# Designing a minibinder against a DUF192 domain-containing protein

The target was a DUF192 domain-containing protein from Bacteria division WOR-3.

Target sequence: MRIFYMLLVLIVACGAPKPPARPDFKPAPPVSSAKPNLPTAKIRIRENSINVEIARKPAERKLGLMFRTSLAPDSGMLFIFEQERLCYFWMKNTYIPLSIAFIDNSNIITNILEMAPEDTTTRYLSNRPVRYALEMNAGWFQAHAIKPGDTVSGIPK

Starting binder sequence: DIREQLRKLLYKRLKEAKTEEEKKKVLKDVFRAMRAVKEGKDFQKGFEGPDDDRDYTLEEVLSV

A model of the two together, with the target as the first chain:
């Protein structure tokens, strides 16, 4: 029960109950400072190289970029699904503004969506069955003139 | 409302489908997504379901 409330307070970042009379206490570091050890890869879209963490296992995909407070430039997370399926994402517990590209089994981007931090009401849906999803910082695809129909290369097997 | 989004997607893709094989695929894709929604397997990052993500036959899909 208390752990749940402490996580909620950290997320809201406001007038949480204070420890009594201990002026030198400081909050725990954000969860994002303790990154999971995921496999990494370099992928390409047009002339852009991207460093990605790979979320392949179900638990890795469920966690995603949740609780992280930043994502390095030209870095992202590549979600790899076992099958090509319609899918959607949400931004529960996700503090970083993100953009998502859905990628089919031919490594073609099907659609790109901008996702608002902490939005638990919007379901960000692929417009066709996809095998992969790529999350980058918000606006990254637009800034690099990447559009649906572009091919992604270097995705590990 | 994800179910309404999926219905709109179904109609859009059926209109775009040029062969009966493409139409069958659209129906299968959307049916699978609708079932996941009905079973409460639709609220985490990416598509969620049982850990077994194996391929299903048409007969297995229809018997859900």
């Amino acid at each position: 029960m208390r752990i749940f409330y402490m996580l909620l307070v950290l997320i809201v970042a406001c007038g949480a109950p204070k420890p009594p009379a201990r002026p030198d206490f400081k909050p725990a570091p954000p969860v994002s400072s303790a990154k999971p050890n995921l496999p990494t890869a370099k992928i390409r879209i047009r002339e852009n190289s991207i460093n990605v963490e790979i979320a392949r296992k179900p638990a890795e995909r469920k966690l995603g970029l949740m609780f992280r407070t930043s994502l390095a430039p030209d870095s992202g997370m590549l979600f790899i699904f076992e099958q090509e399926r319609l899918c959607y994402f949400w931004m529960k517990n996700t503090y970083i503004p993100l953009s998502i590209a859905f990628i089919d089994n031919s490594n073609i981007i099907t659609n790109i969506l901008e996702m608002a931090p902490e939005d638990t009401t919007t379901r960000y849906l692929s417009n066709r069955p996809v095998r992969y999803a790529l999350e980058m910082n918000a606006g990254w695809f637009q800034a690099h003139a990447i559009k649906p129909g572009d091919t992604v290369s270097g995705i590990p097997k | 409302d994800i179910r309404e989004q999926l219905r709109k997607l179904l109609y859009k893709r059926l209109k775009e489908a040029k062969t009966e094989e493409e139409k069958k695929k659209v129906l299968k894709d959307v049916f699978r997504a609708m079932r996941a929604v009905k079973e409460g397997k639709d609220f985490q990052k990416g598509f969620e379901g049982p850990d077994d993500d194996r391929d299903y036959t048409l007969e297995e899909v229809l018997s859900v």

Every structure here was computed, and every statement about binding is a prediction rather than a measurement.

## 1. Positions 5 and 9

The first mutant changed the binder's first helix: Q to I at position 5 and L to Q at position 9. Q5 had hydrogen-bonded to the backbone of target R123, and L9 had rested against target L86 and N127.

The predicted effect was negative, so the starting design remained the incumbent, our best so far. No reliable pose emerged. Isoleucine cannot make a side-chain hydrogen bond and glutamine is a polar partner for leucine, so either replacement could have been responsible.

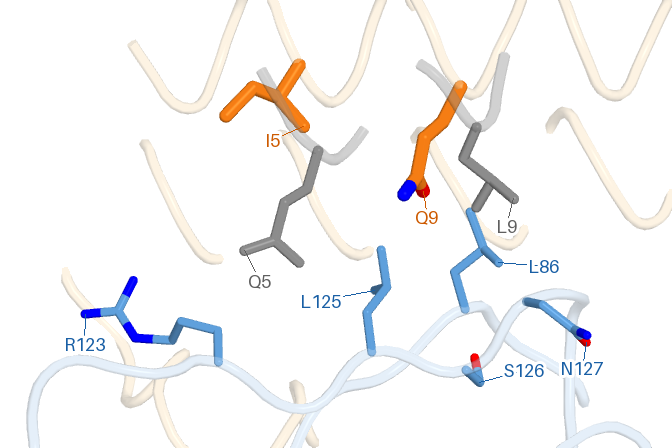
Q to I at position 5 and L to Q at position 9 near target L86, R123 and N127, with old side chains gray, new ones orange and target residues blue. In every panel, a dashed line is a polar contact in that particular model; the text follows the consensus of the predictions, so the two can differ.

## 2. Positions 44 and 54

Next came two loop replacements, Q to Y at position 44 and R to L at position 54. Q44 had leaned on target K62, while R54 had no lasting contact.

The calculation was indifferent, and the incumbent stayed. Y44 hydrogen-bonded to the backbone of target K62 and also reached Y88 and W90, binder K45 bonded to the backbone of target R61, and L54 stayed clear. Extra contacts, then, did not guarantee a better design.

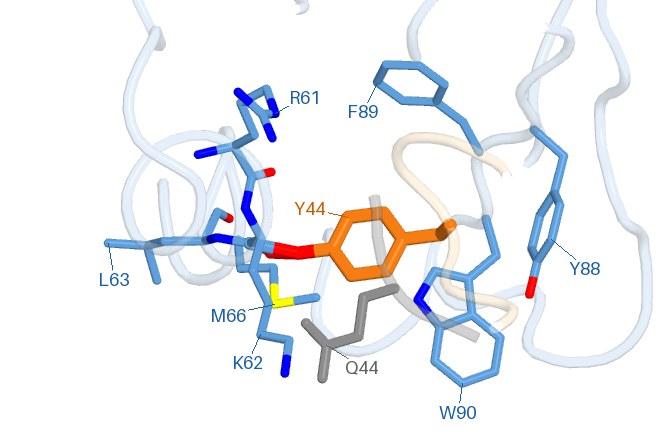
Q to Y at position 44, with target K62, Y88 and W90.

## 3. Positions 6 and 55

This mutant combined L to Q at position 6 with D to E at position 55. L6 had packed against target L125, and D55 had no regular partner.

The result was a large predicted loss, with the binder's placement uncertain. Disrupting a leucine pair seemed likelier to matter than lengthening a distant acid, though the two were not separated.

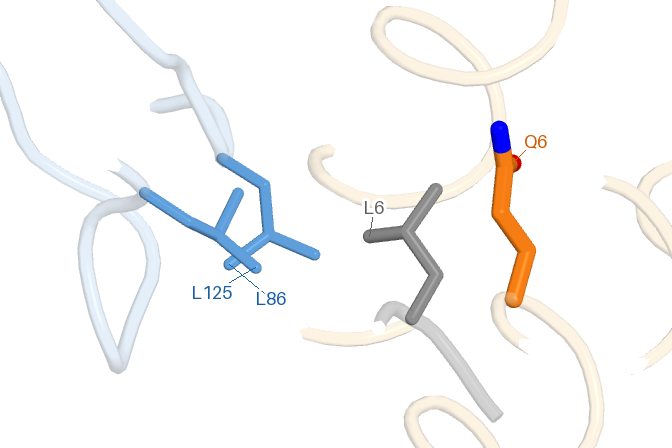
L to Q at position 6, beside target L86 and L125.

## 4. Positions 9 and 33

Here we had L to F at position 9 and A to F at position 33, in the second helix. L9 had touched target L86 and N127, while A33 only grazed L86.

The calculation disfavored the pair and settled on no trustworthy pose. Two added rings near the same target leucine may have been too bulky.

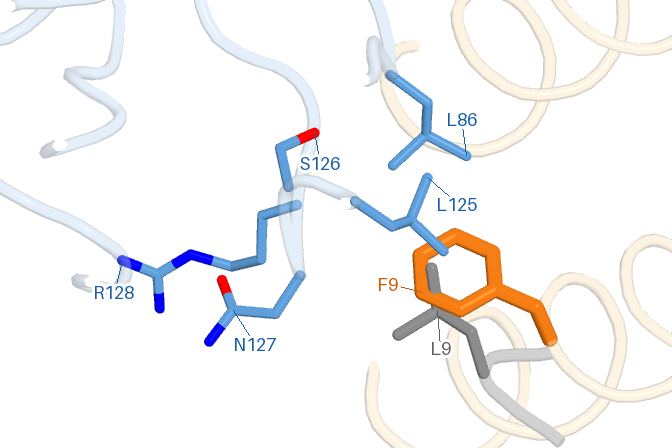
L to F at position 9, near target L86, L125 and N127.

## 5. Position 32

A single replacement followed, R to W at position 32. This second-helix arginine had lain against target R85, bringing two positive charges together.

A predicted loss came back, without a dependable pose. Removing a repulsion sounds helpful, but the large, rigid tryptophan may have fitted poorly.

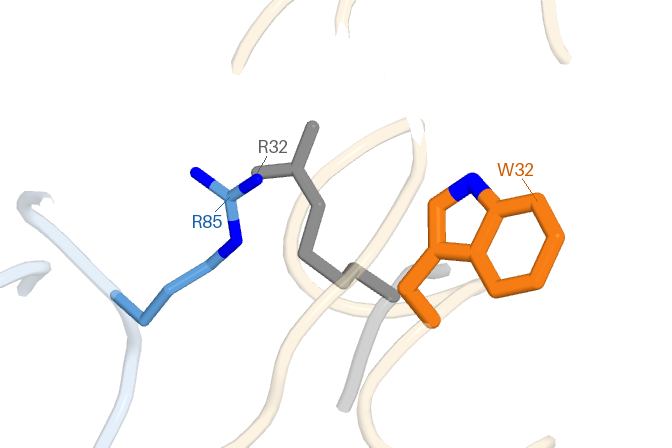
R to W at position 32, next to target R85.

## 6. Positions 9 and 44

The replacements were L to M at position 9 and Q to M at position 44. L9 had contacted target L86 and N127, and Q44 had contacted target K62.

The predicted effect was negative, and the binding mode was unresolved. Methionine is hydrophobic but more flexible than leucine, and it lacks glutamine's amide, so either site might have suffered.

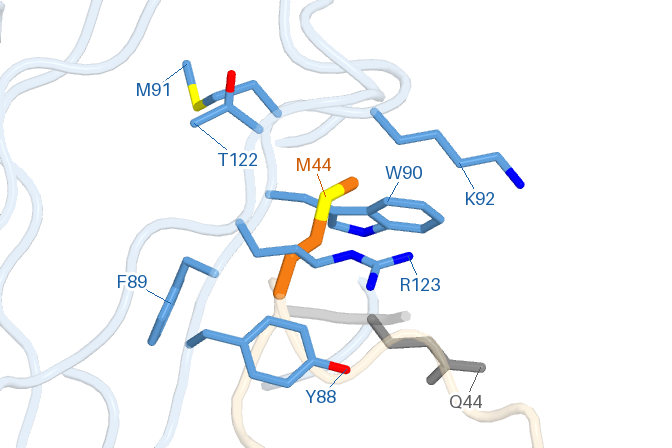
Q to M at position 44, with target Y88, F89 and W90.

## 7. Position 6

Now position 6 changed alone, from L to E. The leucine had sat against target L125.

This was strongly disfavored by the calculation, which gave no credible pose. Together with the glutamine in mutant 3, it suggested that this hydrophobic patch tolerated polar side chains poorly.

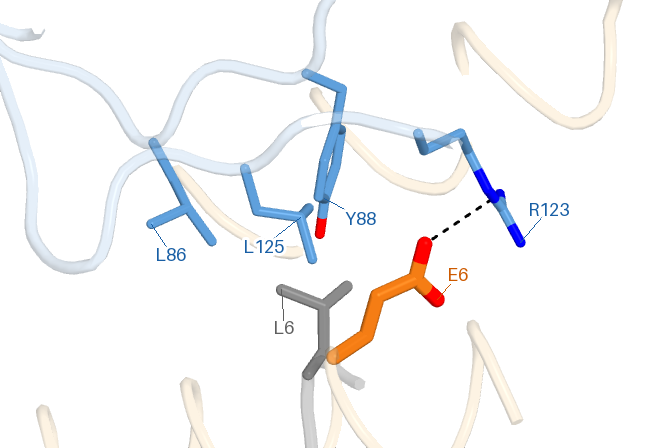
L to E at position 6, near target L86, Y88 and L125.

## 8. Positions 2 and 29

This mutant carried I to Q at position 2 and D to E at position 29. I2, in the first helix, had packed against target R123, and D29, in the second, against target L86 and P129.

The predicted loss was large, and the binder could not be placed with confidence. Lost hydrophobic packing or a longer acid crowding nonpolar neighbors could each explain it.

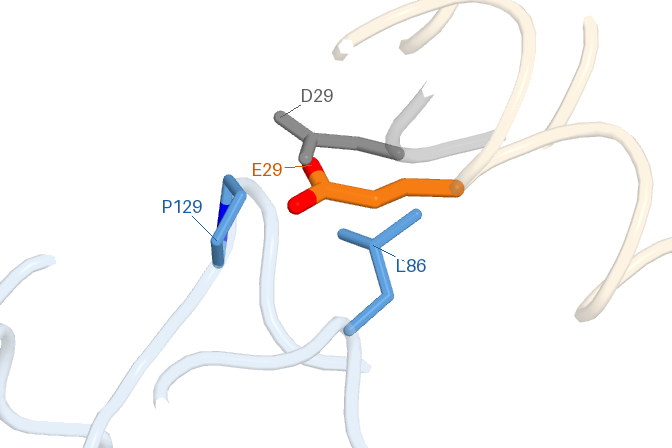
D to E at position 29, beside target L86 and P129.

## 9. Positions 44 and 46

Back in the loop, we had Q to D at position 44 and G to Q at position 46. Q44 had touched target K62, and G46 had shared a backbone hydrogen bond with target Y88.

The pair brought a large predicted gain and became the incumbent. D44 formed a salt bridge with target R61 and touched P58. Q46 packed against target F81, R85 and C87 and hydrogen-bonded to the backbones of Q83 and V130. Binder K45 reached target F81, and binder F47 gained a backbone bond with target L86, although it left C87 and binder D42 lost its salt bridge to target R123. A matched charge and a side chain where glycine had none probably anchored the loop, but neither replacement could be credited alone.

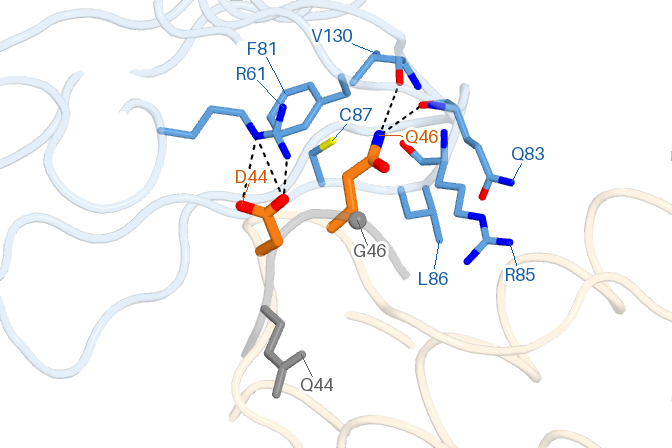
Q to D at position 44 and G to Q at position 46, with target R61, F81, Q83, R85, C87 and V130.

## 10. Position 48

On that new background came E to L at position 48, a loop residue that had only brushed target R85.

The predicted effect was strongly positive, and this mutant took over as incumbent. Yet L48 also just brushed R85, so its own contacts did not explain the gain. Elsewhere, binder R32 moved away from target R85, binder R13 bonded to the backbone of target N127, and binder Q46 lost its bond to target V130. The leucine may have acted indirectly, reseating the binder and easing the repulsion between arginines.

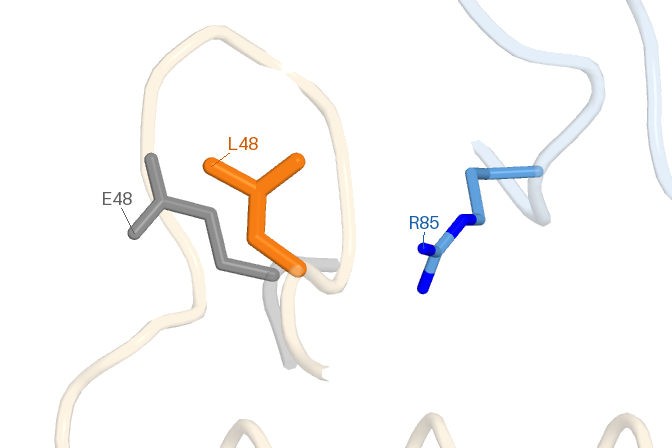
E to L at position 48, near target R85.

## 11. Positions 42 and 47

The next mutant had D to Y at position 42 and F to Y at position 47. Both old residues had used their backbones to bond to the target, D42 with Y88 and F47 with L86. F47 had also packed against target L86, Y88 and L125.

The calculation heavily disfavored it. Y42 now lay against target L86, C87 and Y88, while Y47 moved to target F81 and R85. Binder D44 lost its salt bridge, binder K45 left target F79 and F81, and binder R32 returned to target R85. The loop had apparently slipped out of register.

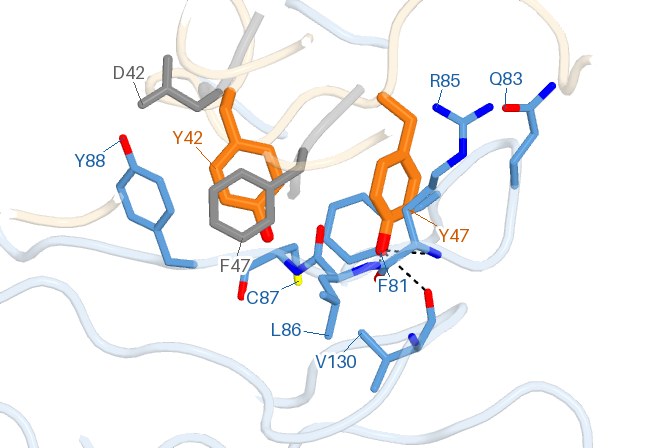
D to Y at position 42 and F to Y at position 47, with target F81, R85, L86, C87 and Y88.

## 12. Positions 43 and 46

Here the replacements were F to D at position 43 and Q to G at position 46. The backbone of F43 had bonded to target Y88, while Q46 had engaged target F81, Q83, R85 and C87.

A large predicted loss followed. Both new residues made only glancing contact, and binder K45 lost its packing on target F79 and its backbone bond with Y88. This fitted an anchoring role for Q46, although the new acid could also have unsettled the loop.

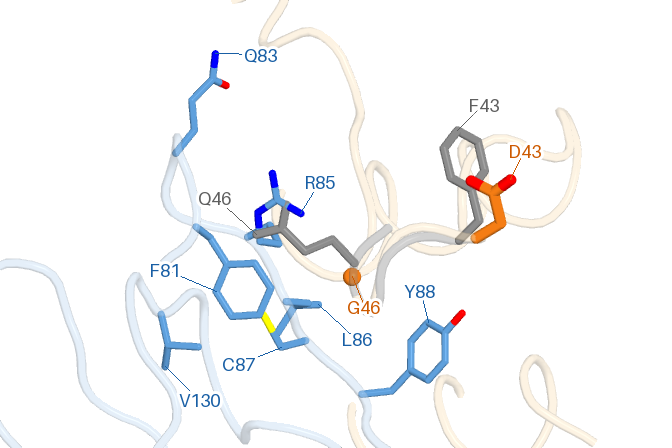
F to D at position 43 and Q to G at position 46, with target F81, Q83, R85, C87 and Y88.

## 13. Positions 13 and 47

This mutant paired R to N at position 13 with F to Y at position 47. R13, in the first helix, had bonded to the backbone of target N127 and touched R128. F47 had nestled among target L86, Y88 and L125.

The predicted effect was sharply negative, with no convincing pose. Asparagine may have been too short, or tyrosine's hydroxyl unwelcome among the leucines.

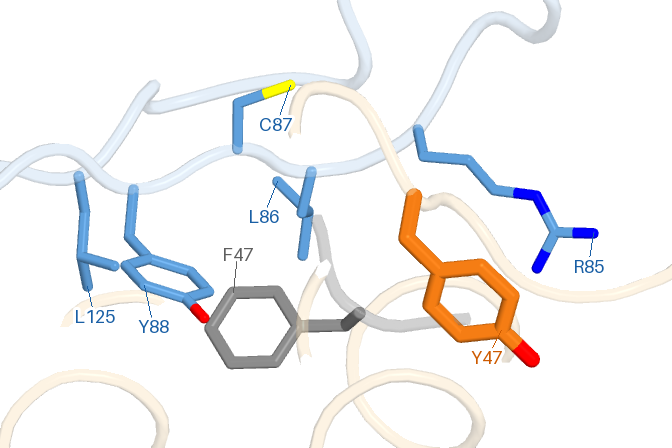
F to Y at position 47, near target L86, Y88 and L125.

## 14. Position 41

Then came a charge reversal, K to E at position 41, where the loop had no persistent target contact.

It was strongly disfavored by the calculation. E41 made no lasting contact either, leaving no direct explanation. Binder F43 packed on target Y88, but binder D42 lost its bond to that residue, and binder R32 approached target R85 again. An extra acid near the binder's D42 and D44 may have distorted the loop.

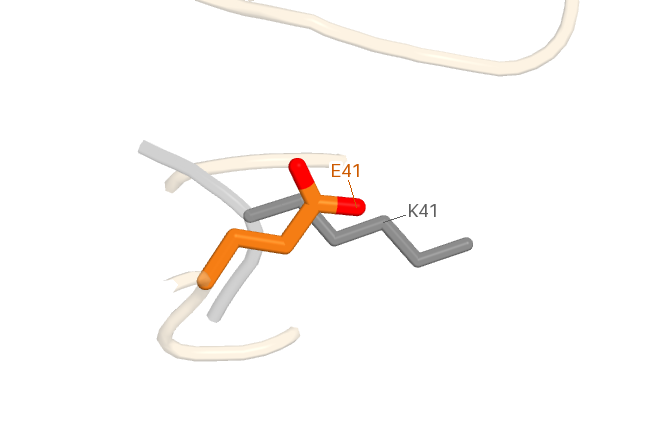
K to E at position 41, with no target residue close enough to draw.

## 15. Position 47

Position 47 was now changed alone, from F to E. Its ring had packed against target L86, Y88 and L125.

The calculation returned a large predicted loss. E47 held no stable contact and the pose shifted, with binder K45 losing its hold on target R61 and F81. A charged side chain presumably could not replace the ring on this hydrophobic surface.

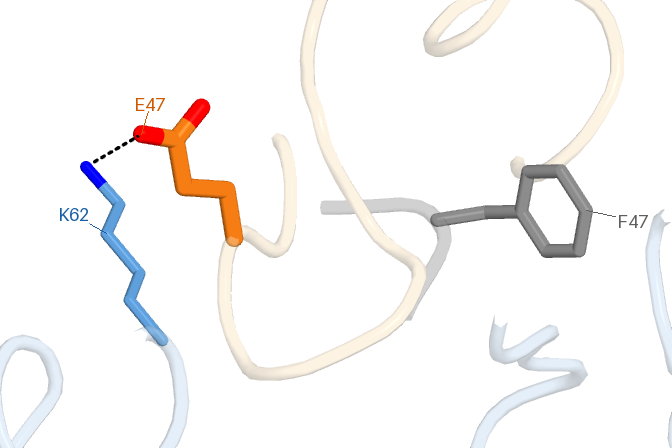
F to E at position 47, shown with target K62.

## 16. Position 50

Further along the loop was P to E at position 50. The proline had made only marginal contact with target R85.

The predicted effect was neutral, so the incumbent stood. E50 found no steady partner, suggesting that this position contributed little.

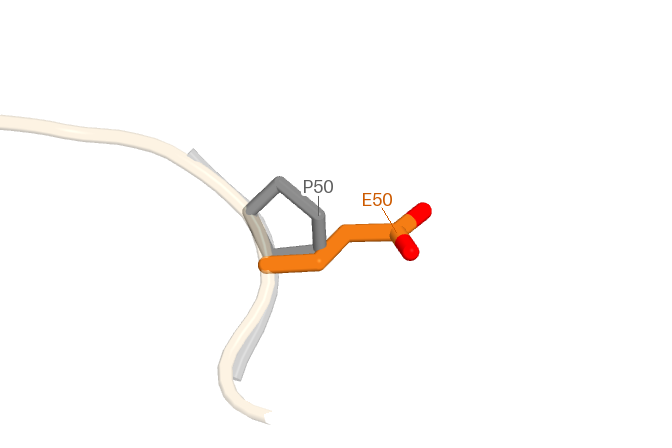
P to E at position 50, with no target residue within drawing range.

## 17. Positions 13 and 25

These replacements were R to K at position 13 and K to S at position 25. R13 had engaged target N127 and R128, while K25, in the second helix, had skimmed target P129.

The prediction was essentially unchanged, and the mutant was not kept. K13 preserved the bond to the backbone of target N127 and packed against that residue, while S25 lay clear. Another long hydrogen-bond donor seemed sufficient at position 13.

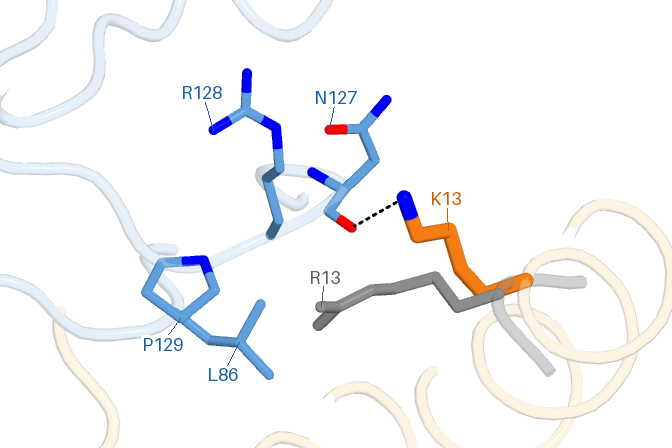
R to K at position 13, with target N127 and R128.

## 18. Positions 9 and 43

This mutant combined L to F at position 9 with F to D at position 43. L9 had packed against target L86 and N127, and the backbone of F43 had bonded to target Y88.

The predicted effect was strongly negative. F9 added contact with target L125, but D43 scarcely reached target Y88, binder R13 left target R128, and binder R32 neared target R85. Both replacements had appeared in earlier losing pairs, so blame could not be assigned.

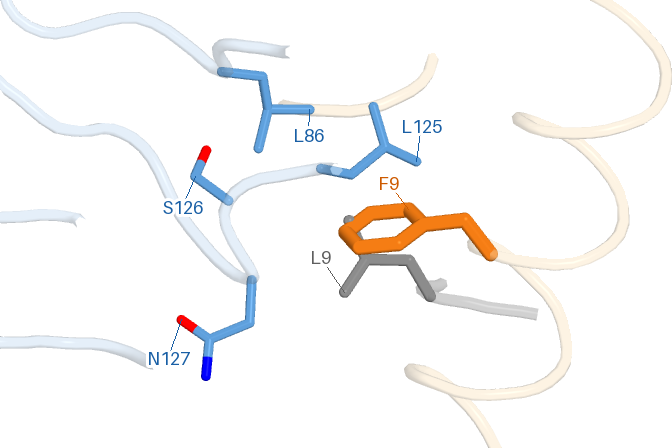
L to F at position 9, with target L86, L125 and N127.

## What the predictions favored

The best design was mutant 10, carrying Q to D at position 44, G to Q at position 46 and E to L at position 48. It showed a large predicted gain over the start and a confidently modelled interface.

Final binder sequence: DIREQLRKLLYKRLKEAKTEEEKKKVLKDVFRAMRAVKEGKDFDKQFLGPDDDRDYTLEEVLSV

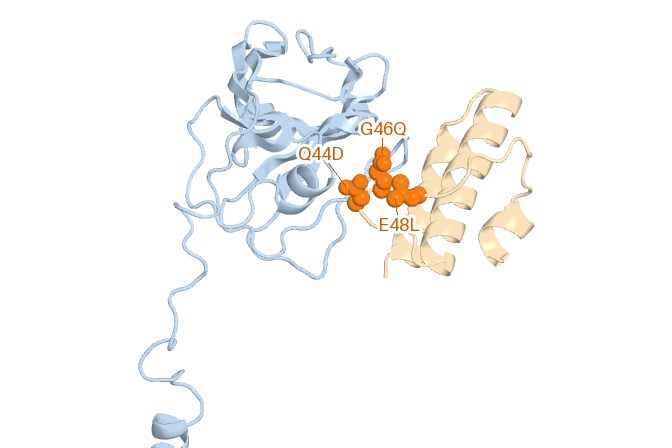
The final complex, with the target pale blue, the binder pale orange and the side chains that differ from the start as orange spheres.

The predictions favored a binder loop lying along target residues 85 to 89, held by backbone hydrogen bonds from positions 42, 43, 45, 47 and 49. In that loop, they favored an acid at 44 facing target R61, together with glutamine at 46 reaching the backbone of target Q83. They also favored phenylalanine at 47 against target L86, Y88 and L125, and leucine over glutamate at 48. Binder K45 packed against target F79, F81 and F89, and binder D51 paired with target R85, though neither was varied.

In the first helix, the calculations preferred keeping hydrophobic I2, L6 and L9, with Q5 bonding to the backbone of target R123 and arginine or lysine at 13 reaching target N127. Much of that evidence came from paired replacements.

They disfavored glutamate at binder positions 6, 41 and 47, tryptophan at 32, and every pair containing aspartate at 43 or tyrosine at 47. Poses that brought binder R32 back toward target R85 also fared badly, so the predictions favored keeping those positive charges apart.